# Designing a nanobody against a nitrate reductase assembly chaperone

The target is a bacterial nitrate reductase molybdenum cofactor assembly chaperone.

Target sequence: MSMQQSYHALARLFEYPQEREQLLASYDALSSYLRRSGIESRAHLFGEMLENCTLAELQEDYVARFDFNPAAAPYLGHHLYGDNQKKGGYMIQVKQEYGRHDFDAPGDELPDHLGVLLAFLAHLARRGEDGFRREFIEKLVLPGINKLLGSSIERDPSPWLTLVEAAELLCSADCREEATC

Starting nanobody, numbered sequentially along the chain: DVQLVESGGGLVHPGGSLRLSCAASGRTSIISRTGWFRQAPGKDREFVAAIGRLSGRTYYADSVQGRFTISRDNDKNSVYLQMNSLKPEDTAVYYCAAGVYVRITPAEGEYDYWGRGTQVTVSS

The predicted pose of the binder on its target:
Amino acid sequence: MSMQQSYHALARLFEYPQEREQLLASYDALSSYLRRSGIESRAHLFGEMLENCTLAELQEDYVARFDFNPAAAPYLGHHLYGDNQKKGGYMIQVKQEYGRHDFDAPGDELPDHLGVLLAFLAHLARRGEDGFRREFIEKLVLPGINKLLGSSIERDPSPWLTLVEAAELLCSADCREEATC
Amino acid sequence: DVQLVESGGGLVHPGGSLRLSCAASGRTSIISRTGWFRQAPGKDREFVAAIGRLSGRTYYADSVQGRFTISRDNDKNSVYLQMNSLKPEDTAVYYCAAGVYVRITPAEGEYDYWGRGTQVTVSS
């Protein structure tokens, strides 16, 4: 299981769930990569939710957590800047990088959605753009993830939070790779 | 569709050990929970142990807690039951069962696929 596939799988897990088997496959890919890479996470709590819940229950929980809870909504520009004008600049910068790297962002989703950002990281990994990917993570992704995690610590016991934690861990591990001498 | 095949049953003396295996084949990606049930002659089938395919969380009946250990190998689509300190009361046919989703772990109605069973006999 590759880094590209783990970013892709995690991106799929942040989409509105449409098929339970697809969620299971995406979780399996993420979990396998985390295990093989020695990354300890709490994502098994999300795995437990998948074991216990129907698709309809997962859809209801997704809506409750991401659509009706601003503190947990996975839009990094919001967590970084709220509604001030710097959010607009962030959104433009992210969208420009998508264009520069030939990334076709999925659907009608906003460019700062964590799922879209993770799909972009998978795209960069697939193309071997490792230096830029790590710079992009450090400057434009991890700060937002950390704000999202900070705002959610006491208010959101949902297993979906463990996926945000997994994103932080995956991104941090990616940035910590040392250059060989 | 999912097929489950048990192996590893047999005859053992009290205090002995056995390891049961359950190999899953077919559309195994839909399974979220795999477990073991057992049925002694003249008794109802009862829950023994289960493990989450995704979470790895384990569940045990009180009667086997501390003596039996369930484990998994997802790469081989297999689940194992290590049975230690076996007692005559453990004599039963042991069935592997798998569910697509399971809310009430000991409830056999939650499990969608069943193996044929393997005999375990604990006797002097």
């Amino acid at each position: 299981m590759s880094m590209q596939q783990s970013y892709h799988a995690l991106a799929r897990l942040f989409e509105y769930p449409q098929e339970r088997e697809q969620l299971l496959a995406s979780y399996d890919a993420l979990s396998s990569y985390l295990r093989r890479s020695g990354i300890e996470s709490r994502a098994h709590l999300f795995g437990e939710m998948l074991e216990n819940c129907t698709l309809a229950e997962l859809q209801e929980d997704y809506v409750a957590r991401f659509d009706f809870n601003p503190a947990a909504a996975p839009y990094l520009g919001h967590h970084l800047y709220g509604d001030n004008q710097k959010k607009g600049g962030y959104m433009i910068q992210v969208k420009q990088e998508y264009g520069r790297h030939d990334f076709d962002a999925p659907g009608d989703e906003l460019p700062d959605h964590l799922g879209v950002l993770l799909a972009f990281l998978a795209h960069l990994a697939r193309r071997g753009e490792d230096g830029f990917r790590r710079e992009f993570i450090e400057k434009l992704v991890l700060p937002g993830i950390n704000k999202l995690l900070g705002s959610s610590i006491e208010r959101d016991p949902s297993p979906w939070l463990t996926l945000v934690e997994a994103a932080e861990l995956l991104c941090s591990a990616d940035c910590r790779e040392e250059a060989t001498c | 569709d999912v097929q489950l095949v048990e192996s590893g049953g047999g005859l053992v003396h009290p205090g002995g050990s056995l390891r049961l295996s359950c190999a899953a084949s077919g559309r195994t990606s839909i399974i979220s929970r795999t477990g073991w049930f057992r049925q002694a002659p003249g008794k109802d089938r009862e829950f023994v142990a289960a493990i989450g395919r995704l979470s790895g969380r384990t569940y045990y009946a009180d009667s086997v807690q501390g003596r039996f250990t369930i484990s998994r190998d997802n790469d081989k689509n297999s689940v194992y039951l290590q049975m230690n300190s076996l007692k005559p009361e453990d004599t039963a046919v042991y069935y592997c069962a798998a569910g697509v989703y399971v809310r009430i772990t000991p409830a056999e109605g939650e499990y969608d696929y069943w193996g044929r069973g393997t005999q375990v006999t604990v006797s002097s």

Every structure and outcome here comes from computer prediction, and none has been measured in an experiment.

## The CDR3 and CDR2 loops

What does Y101R do in the binder's CDR3?

Predicted affinity decreases. Tyr101 rests against Thr54 in a loop of the target, but with arginine in its place the complex cannot be modelled with confidence. A flexible, charged side chain may be a poor substitute for that packing, particularly with the target's positive Arg20 nearby. The starting sequence remains the working design.

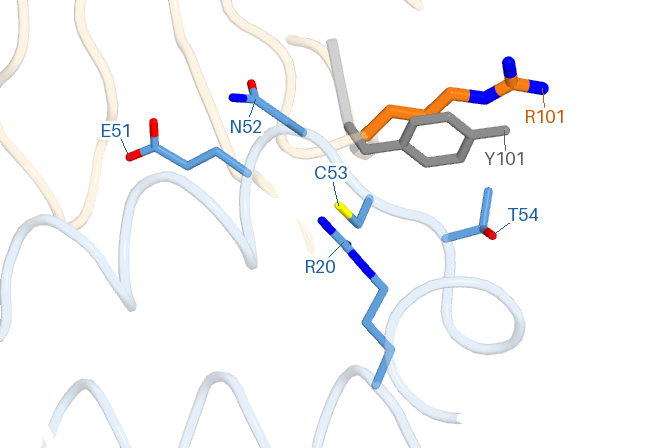
Y101R is laid onto the earlier design's pose near target Arg20, Asn52 and Thr54, with the old side chain gray, the new one orange and target residues blue. Throughout, dashed lines are the polar contacts of just the one model drawn; the text follows the consensus of the predictions, so the two can differ.

How does L54Y, in CDR2, affect the complex?

Predicted binding is weaker, and the change is dropped. The binder's Leu54 nestles among the target's helical residues Leu24, Tyr27, Gly47, Leu50 and Glu51, while its backbone hydrogen bonds to Tyr27 and Glu51. The tyrosine variant has no reliable pose, so the cause can only be inferred: a long, rigid ring may not fit where a branched side chain does.

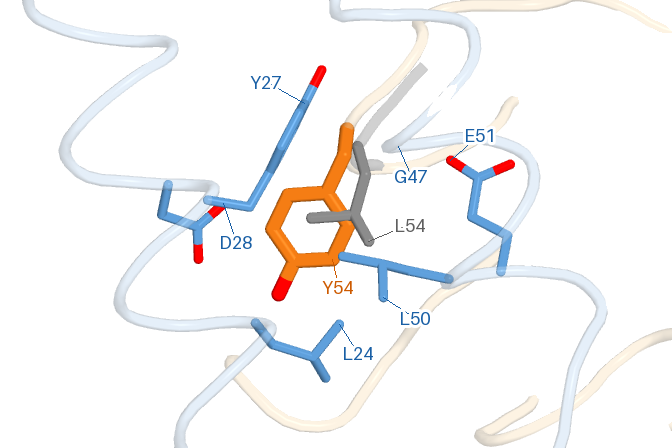
L54Y is overlaid on the earlier design's pose among target Leu24, Tyr27, Gly47, Leu50 and Glu51.

What happens when R57K exchanges one positive CDR2 residue for another?

Predicted affinity is essentially unchanged. Lys57 forms the same salt bridge with the target's Glu48 as Arg57 does, which suggests that either positive group can serve here. The working design keeps its arginine.

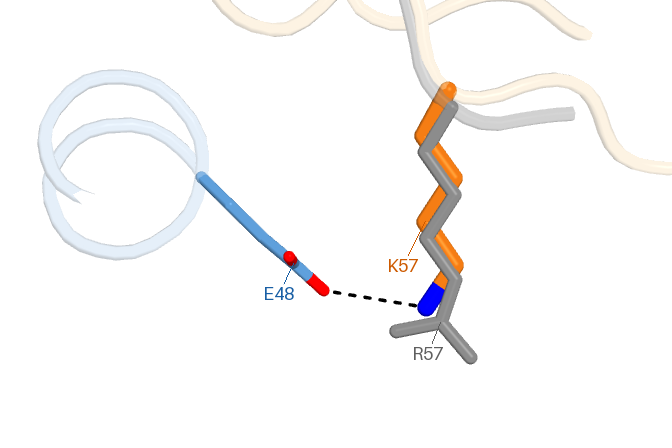
R57K is shown with the target's Glu48.

What follows from I104S in CDR3?

The modelled interface improves, and this variant becomes the working design. Neither isoleucine nor serine makes a lasting contact with the target, so the contacts do not explain the gain. An indirect effect on the shape of the loop is possible.

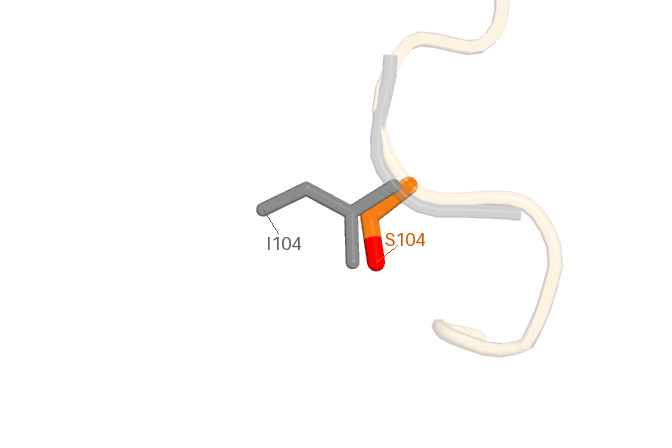
I104S is shown with no target residue close enough to be drawn.

## CDR1 and the CDR2 pocket

How does the binder respond to S32H in CDR1?

This change is predicted to diminish binding sharply and is set aside. Ser32 lies against the target's Glu51 and hydrogen bonds to its backbone. With histidine, the prediction settles on no trustworthy pose. Serine's close approach to the helix suggests that there is too little room for a ring.

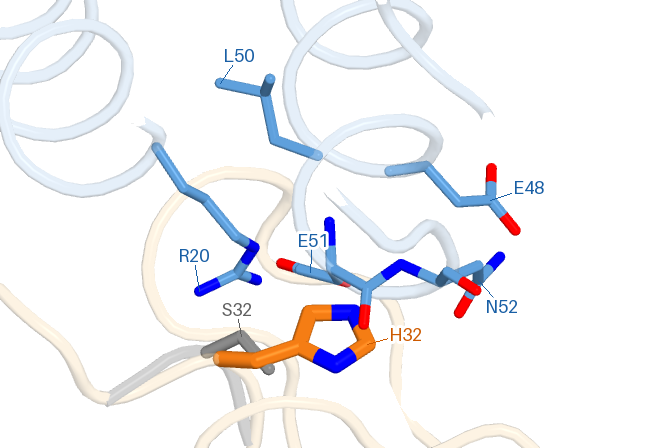
S32H is placed on the earlier design's pose near target Arg20, Glu48, Leu50, Glu51 and Asn52.

And what of S32K at the same position?

Predicted affinity decreases steeply, so Ser32 stays. Lysine might seem a natural partner for the target's acidic Glu51, yet this variant also lacks a dependable pose. Histidine and lysine are both much larger than serine, which points to size as the likely obstacle, whatever the charge.

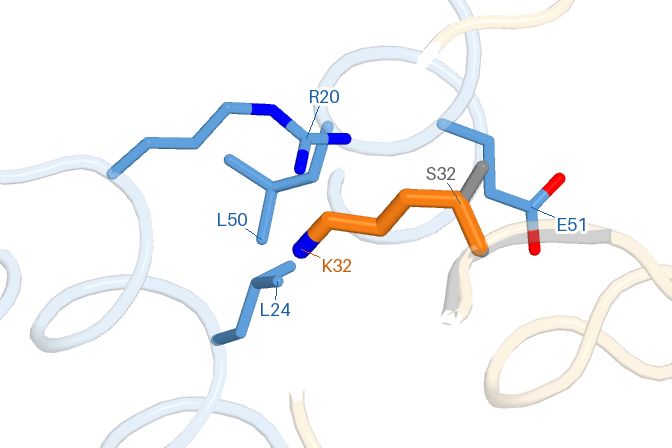
S32K is laid onto the earlier design's pose beside target Arg20, Leu24, Leu50 and Glu51.

How does L54Y fare now that the binder carries Ser104?

It is far inferior by the score, and the working design retains Leu54. Leucine's packing around the target's Leu24, Tyr27 and Leu50 again gives way to a complex that cannot be placed confidently. Seeing this in both backgrounds supports the idea that tyrosine is a poor match for the pocket.

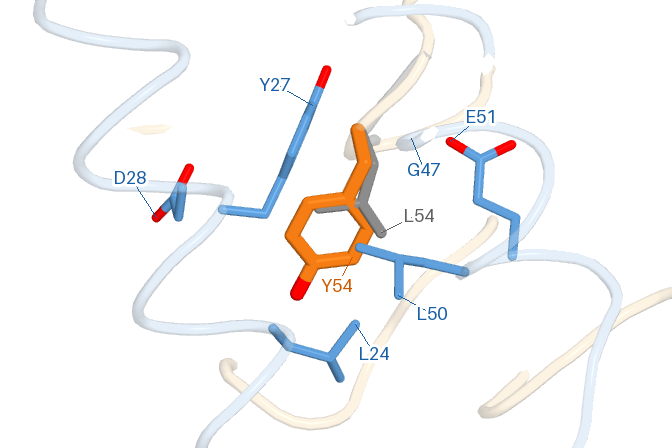
L54Y is shown with target Leu24, Tyr27, Asp28, Gly47, Leu50 and Glu51.

What is the effect of S29Y in CDR1?

Predicted binding stays about level, and the change is not carried forward. Ser29 hydrogen bonds to the target's Glu21, whereas Tyr29 packs against that residue. One kind of contact appears to compensate for the other, and this position evidently has room for a ring.

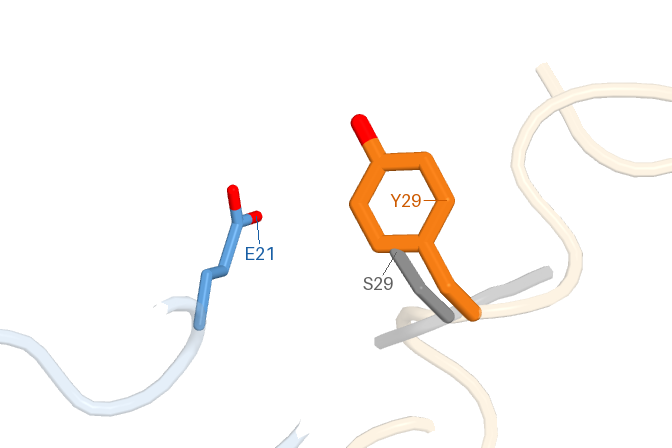
S29Y is shown beside the target's Glu21.

What does L54F do in CDR2?

The modelled interface deteriorates, so leucine stays. Phe54 touches the same target residues as Leu54 and also reaches Asp28, but its backbone loses the hydrogen bond to Tyr27. Elsewhere, the binder's Ser29 gains packing on target Glu21 and its Val100 on target Arg20, while the salt bridge from binder Arg57 to target Glu48 disappears.

The ring may enter the pocket only by shifting CDR2, at a cost that the extra packing does not repay. Since phenylalanine has no hydroxyl, tyrosine's polar tip is probably not the whole difficulty at this position.

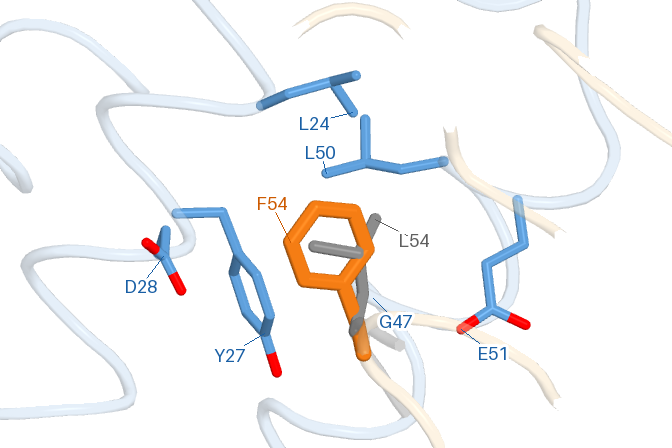
L54F is shown among target Leu24, Tyr27, Asp28, Gly47, Leu50 and Glu51.

## CDR3 and the flank of CDR2

What comes of Y101W in CDR3?

Predicted affinity decreases, and the variant is discarded. In the working design, Tyr101 lies against the target's Arg20 and Thr54, and Trp101 does the same. The contacts give no clear reason for the decline, though the larger ring brings bulk without finding a new partner.

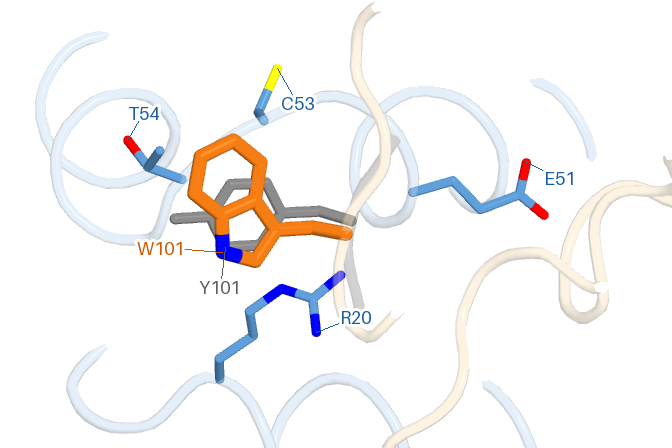
Y101W is shown near target Arg20, Glu51, Cys53 and Thr54.

How does Y59I, also a replacement of tyrosine, play out in CDR2?

This variant is inferior by the score, so Tyr59 is kept. The tyrosine only grazes the target's Glu48, and isoleucine makes no consistent contact with the target. So faint a contact is a thin explanation, and the ring may also help to support its own loop.

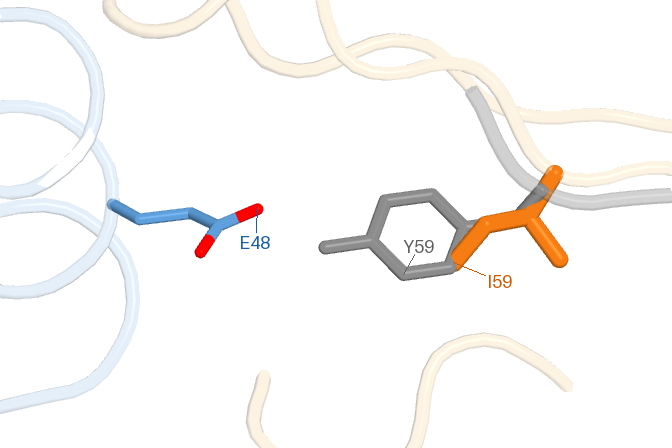
Y59I is shown with the target's Glu48.

What does Y101L bring to CDR3?

It is predicted to boost binding and joins Ser104 in the working design. Leu101 keeps tyrosine's packing on the target's Arg20 and Thr54 and extends it to Asn52 and Cys53. The gain comes despite the loss of a hydrogen bond between the backbones of binder Val102 and target Glu51.

A compact, branched hydrophobic group seems to settle more closely against the end of the target helix and the loop that follows. That reading also fits the poorer predictions for long, charged arginine and broad, rigid tryptophan.

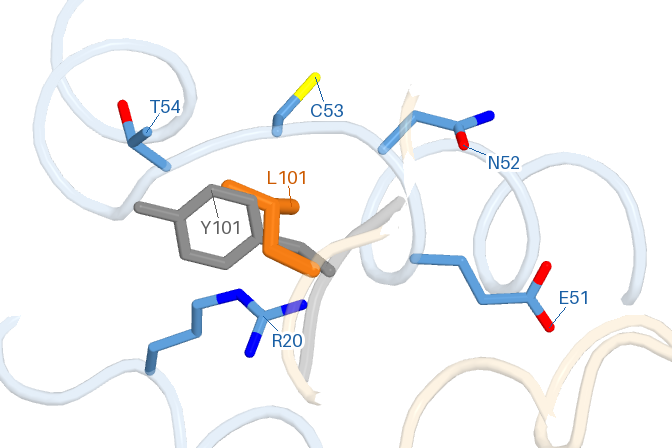
Y101L is shown with target Arg20, Glu51, Asn52, Cys53 and Thr54.

## The middle of CDR2

What happens with S55N?

Predicted binding is much weaker, and Ser55 remains. The serine packs on the target's Glu48 and hydrogen bonds to Glu51 through both its backbone and its side chain. The asparagine variant yields no credible pose. Although asparagine can also form hydrogen bonds, its larger amide probably cannot reproduce the short reach of serine's hydroxyl.

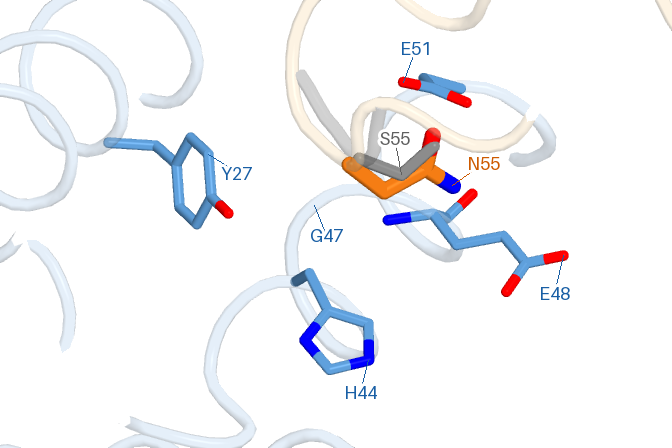
S55N is overlaid on the earlier design's pose near target Tyr27, His44, Gly47, Glu48 and Glu51.

How does L54F behave in a binder that also has Leu101?

Predicted affinity decreases again, leaving the working design as it is. Phe54 reaches the target's Asp28 as before, and its backbone again loses the hydrogen bond to Tyr27. This time it also gives up leucine's packing on Leu50. The recurring loss of the Tyr27 bond suggests that the ring keeps the loop from seating as it does with leucine.

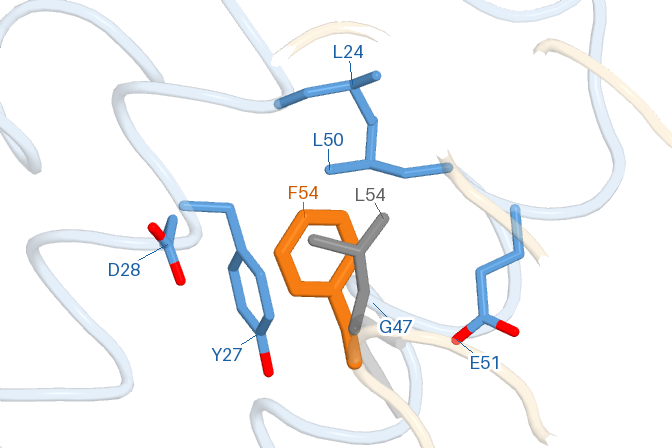
L54F is drawn with target Leu24, Tyr27, Asp28, Gly47, Leu50 and Glu51.

What about L54T, which puts a smaller side chain there?

The modelled interface deteriorates badly, and the change is rejected. The binder's new threonine preserves the backbone hydrogen bonds to target Tyr27 and Glu51, and adds hydrogen bonds to Glu51 and the backbone of Gly47. However, it packs only on Tyr27 and Gly47, no longer on Leu24, Leu50 or Glu51.

Added polar contacts apparently cannot make up for a hydrophobic pocket left partly empty. Taken with the aromatic variants, this suggests that the pocket selects for both the size and the shape of leucine.

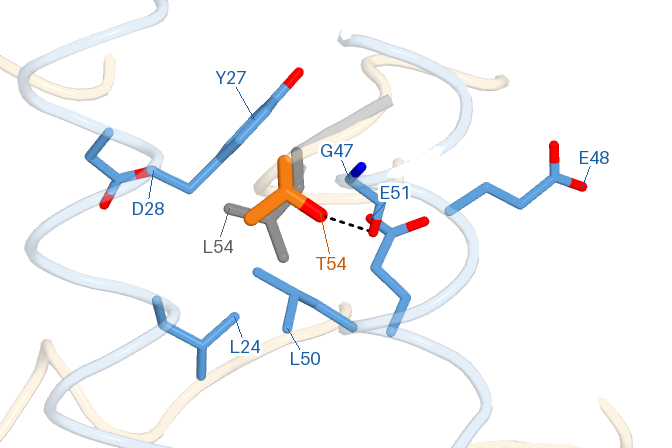
L54T is shown among target Leu24, Tyr27, Asp28, Gly47, Glu48, Leu50 and Glu51.

## CDR1 opposite the target's Glu51

How does R33K affect the complex?

It is predicted to diminish binding greatly, so the working design holds on to Arg33. The arginine forms a salt bridge with the target's Glu51 and a hydrogen bond with Asn52, whereas lysine has no stable target contact.

The effects spread across the interface. Binder Ser32 gains a hydrogen bond to target Arg20, and binder Val102 packs on target Glu51 and recovers its backbone bond there. Against that, the binder's Leu54 loses its backbone bond to Tyr27, its Ser55 stops packing on Glu48, and its Leu101 stops packing on Asn52. Arginine's broad guanidinium group probably spans neighboring target residues in a way that lysine's amine cannot. The same exchange is neutral at position 57, so how conservative it is depends on the site.

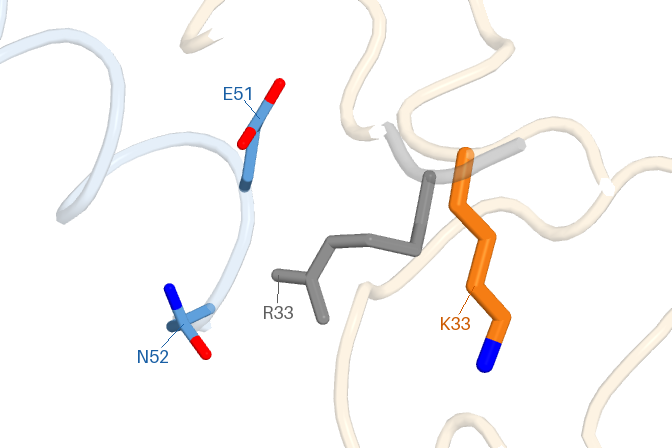
R33K is shown with the target's Glu51 and Asn52.

What does S32T do next door?

Predicted binding is stronger, and the change enters the working design. By this stage Ser32 simply packs on the target's Glu51. Thr32 maintains that contact and also reaches the target's Leu24. Its extra methyl group plausibly fills a small hydrophobic gap that is too tight for histidine or lysine.

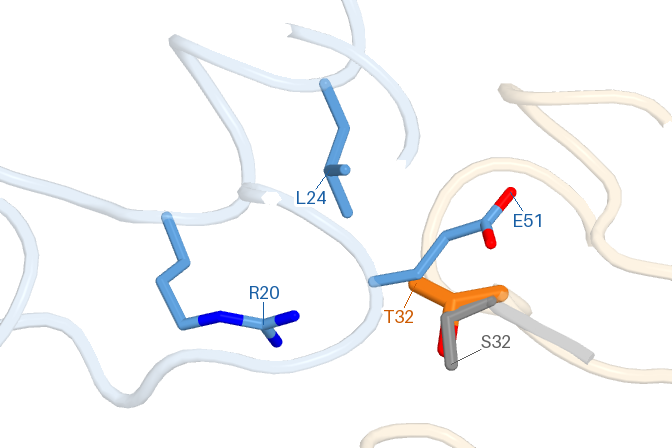
S32T is shown beside target Arg20, Leu24 and Glu51.

## The complex as a whole

The best design overall combines S32T, Y101L and I104S. It is far superior to the starting nanobody by the score, and its interface is predicted with confidence.

Final sequence: DVQLVESGGGLVHPGGSLRLSCAASGRTSIITRTGWFRQAPGKDREFVAAIGRLSGRTYYADSVQGRFTISRDNDKNSVYLQMNSLKPEDTAVYYCAAGVLVRSTPAEGEYDYWGRGTQVTVSS

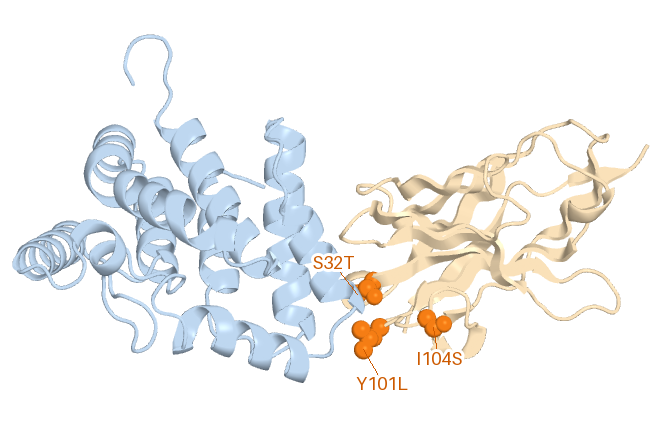
The final complex is shown with the target pale blue, the binder pale orange and the side chains that differ from the start as orange spheres.

## What the target asks of a binder

The predictions favor a binder centered on the target's Glu51 and the pocket beside it, lined by Leu24, Tyr27, Gly47 and Leu50. Leucine at binder position 54 suits that pocket best of the residues tried. Around Glu51, the models prefer serine at binder position 55, arginine at 33 and threonine at 32. In CDR3 they favor leucine at 101, against the target's Asn52, Cys53 and Thr54, and serine over isoleucine at 104 for reasons that remain unclear.

Charge pairs surround this core in the final model. The binder's Arg27, Arg53, Arg57 and Arg103 meet the target's Glu21, Asp28, Glu48 and Glu57, respectively, and framework Asp75 meets the target's Arg35. Of these binder positions only 57 is varied, and it accepts lysine. Position 29 is similarly tolerant of serine or tyrosine.

The predictions argue against aromatic rings or threonine at binder position 54, histidine or lysine at 32, lysine at 33, asparagine at 55, isoleucine at 59, and arginine or tryptophan at 101. Near the center of this interface, they favor a close fit over added bulk or charge alone.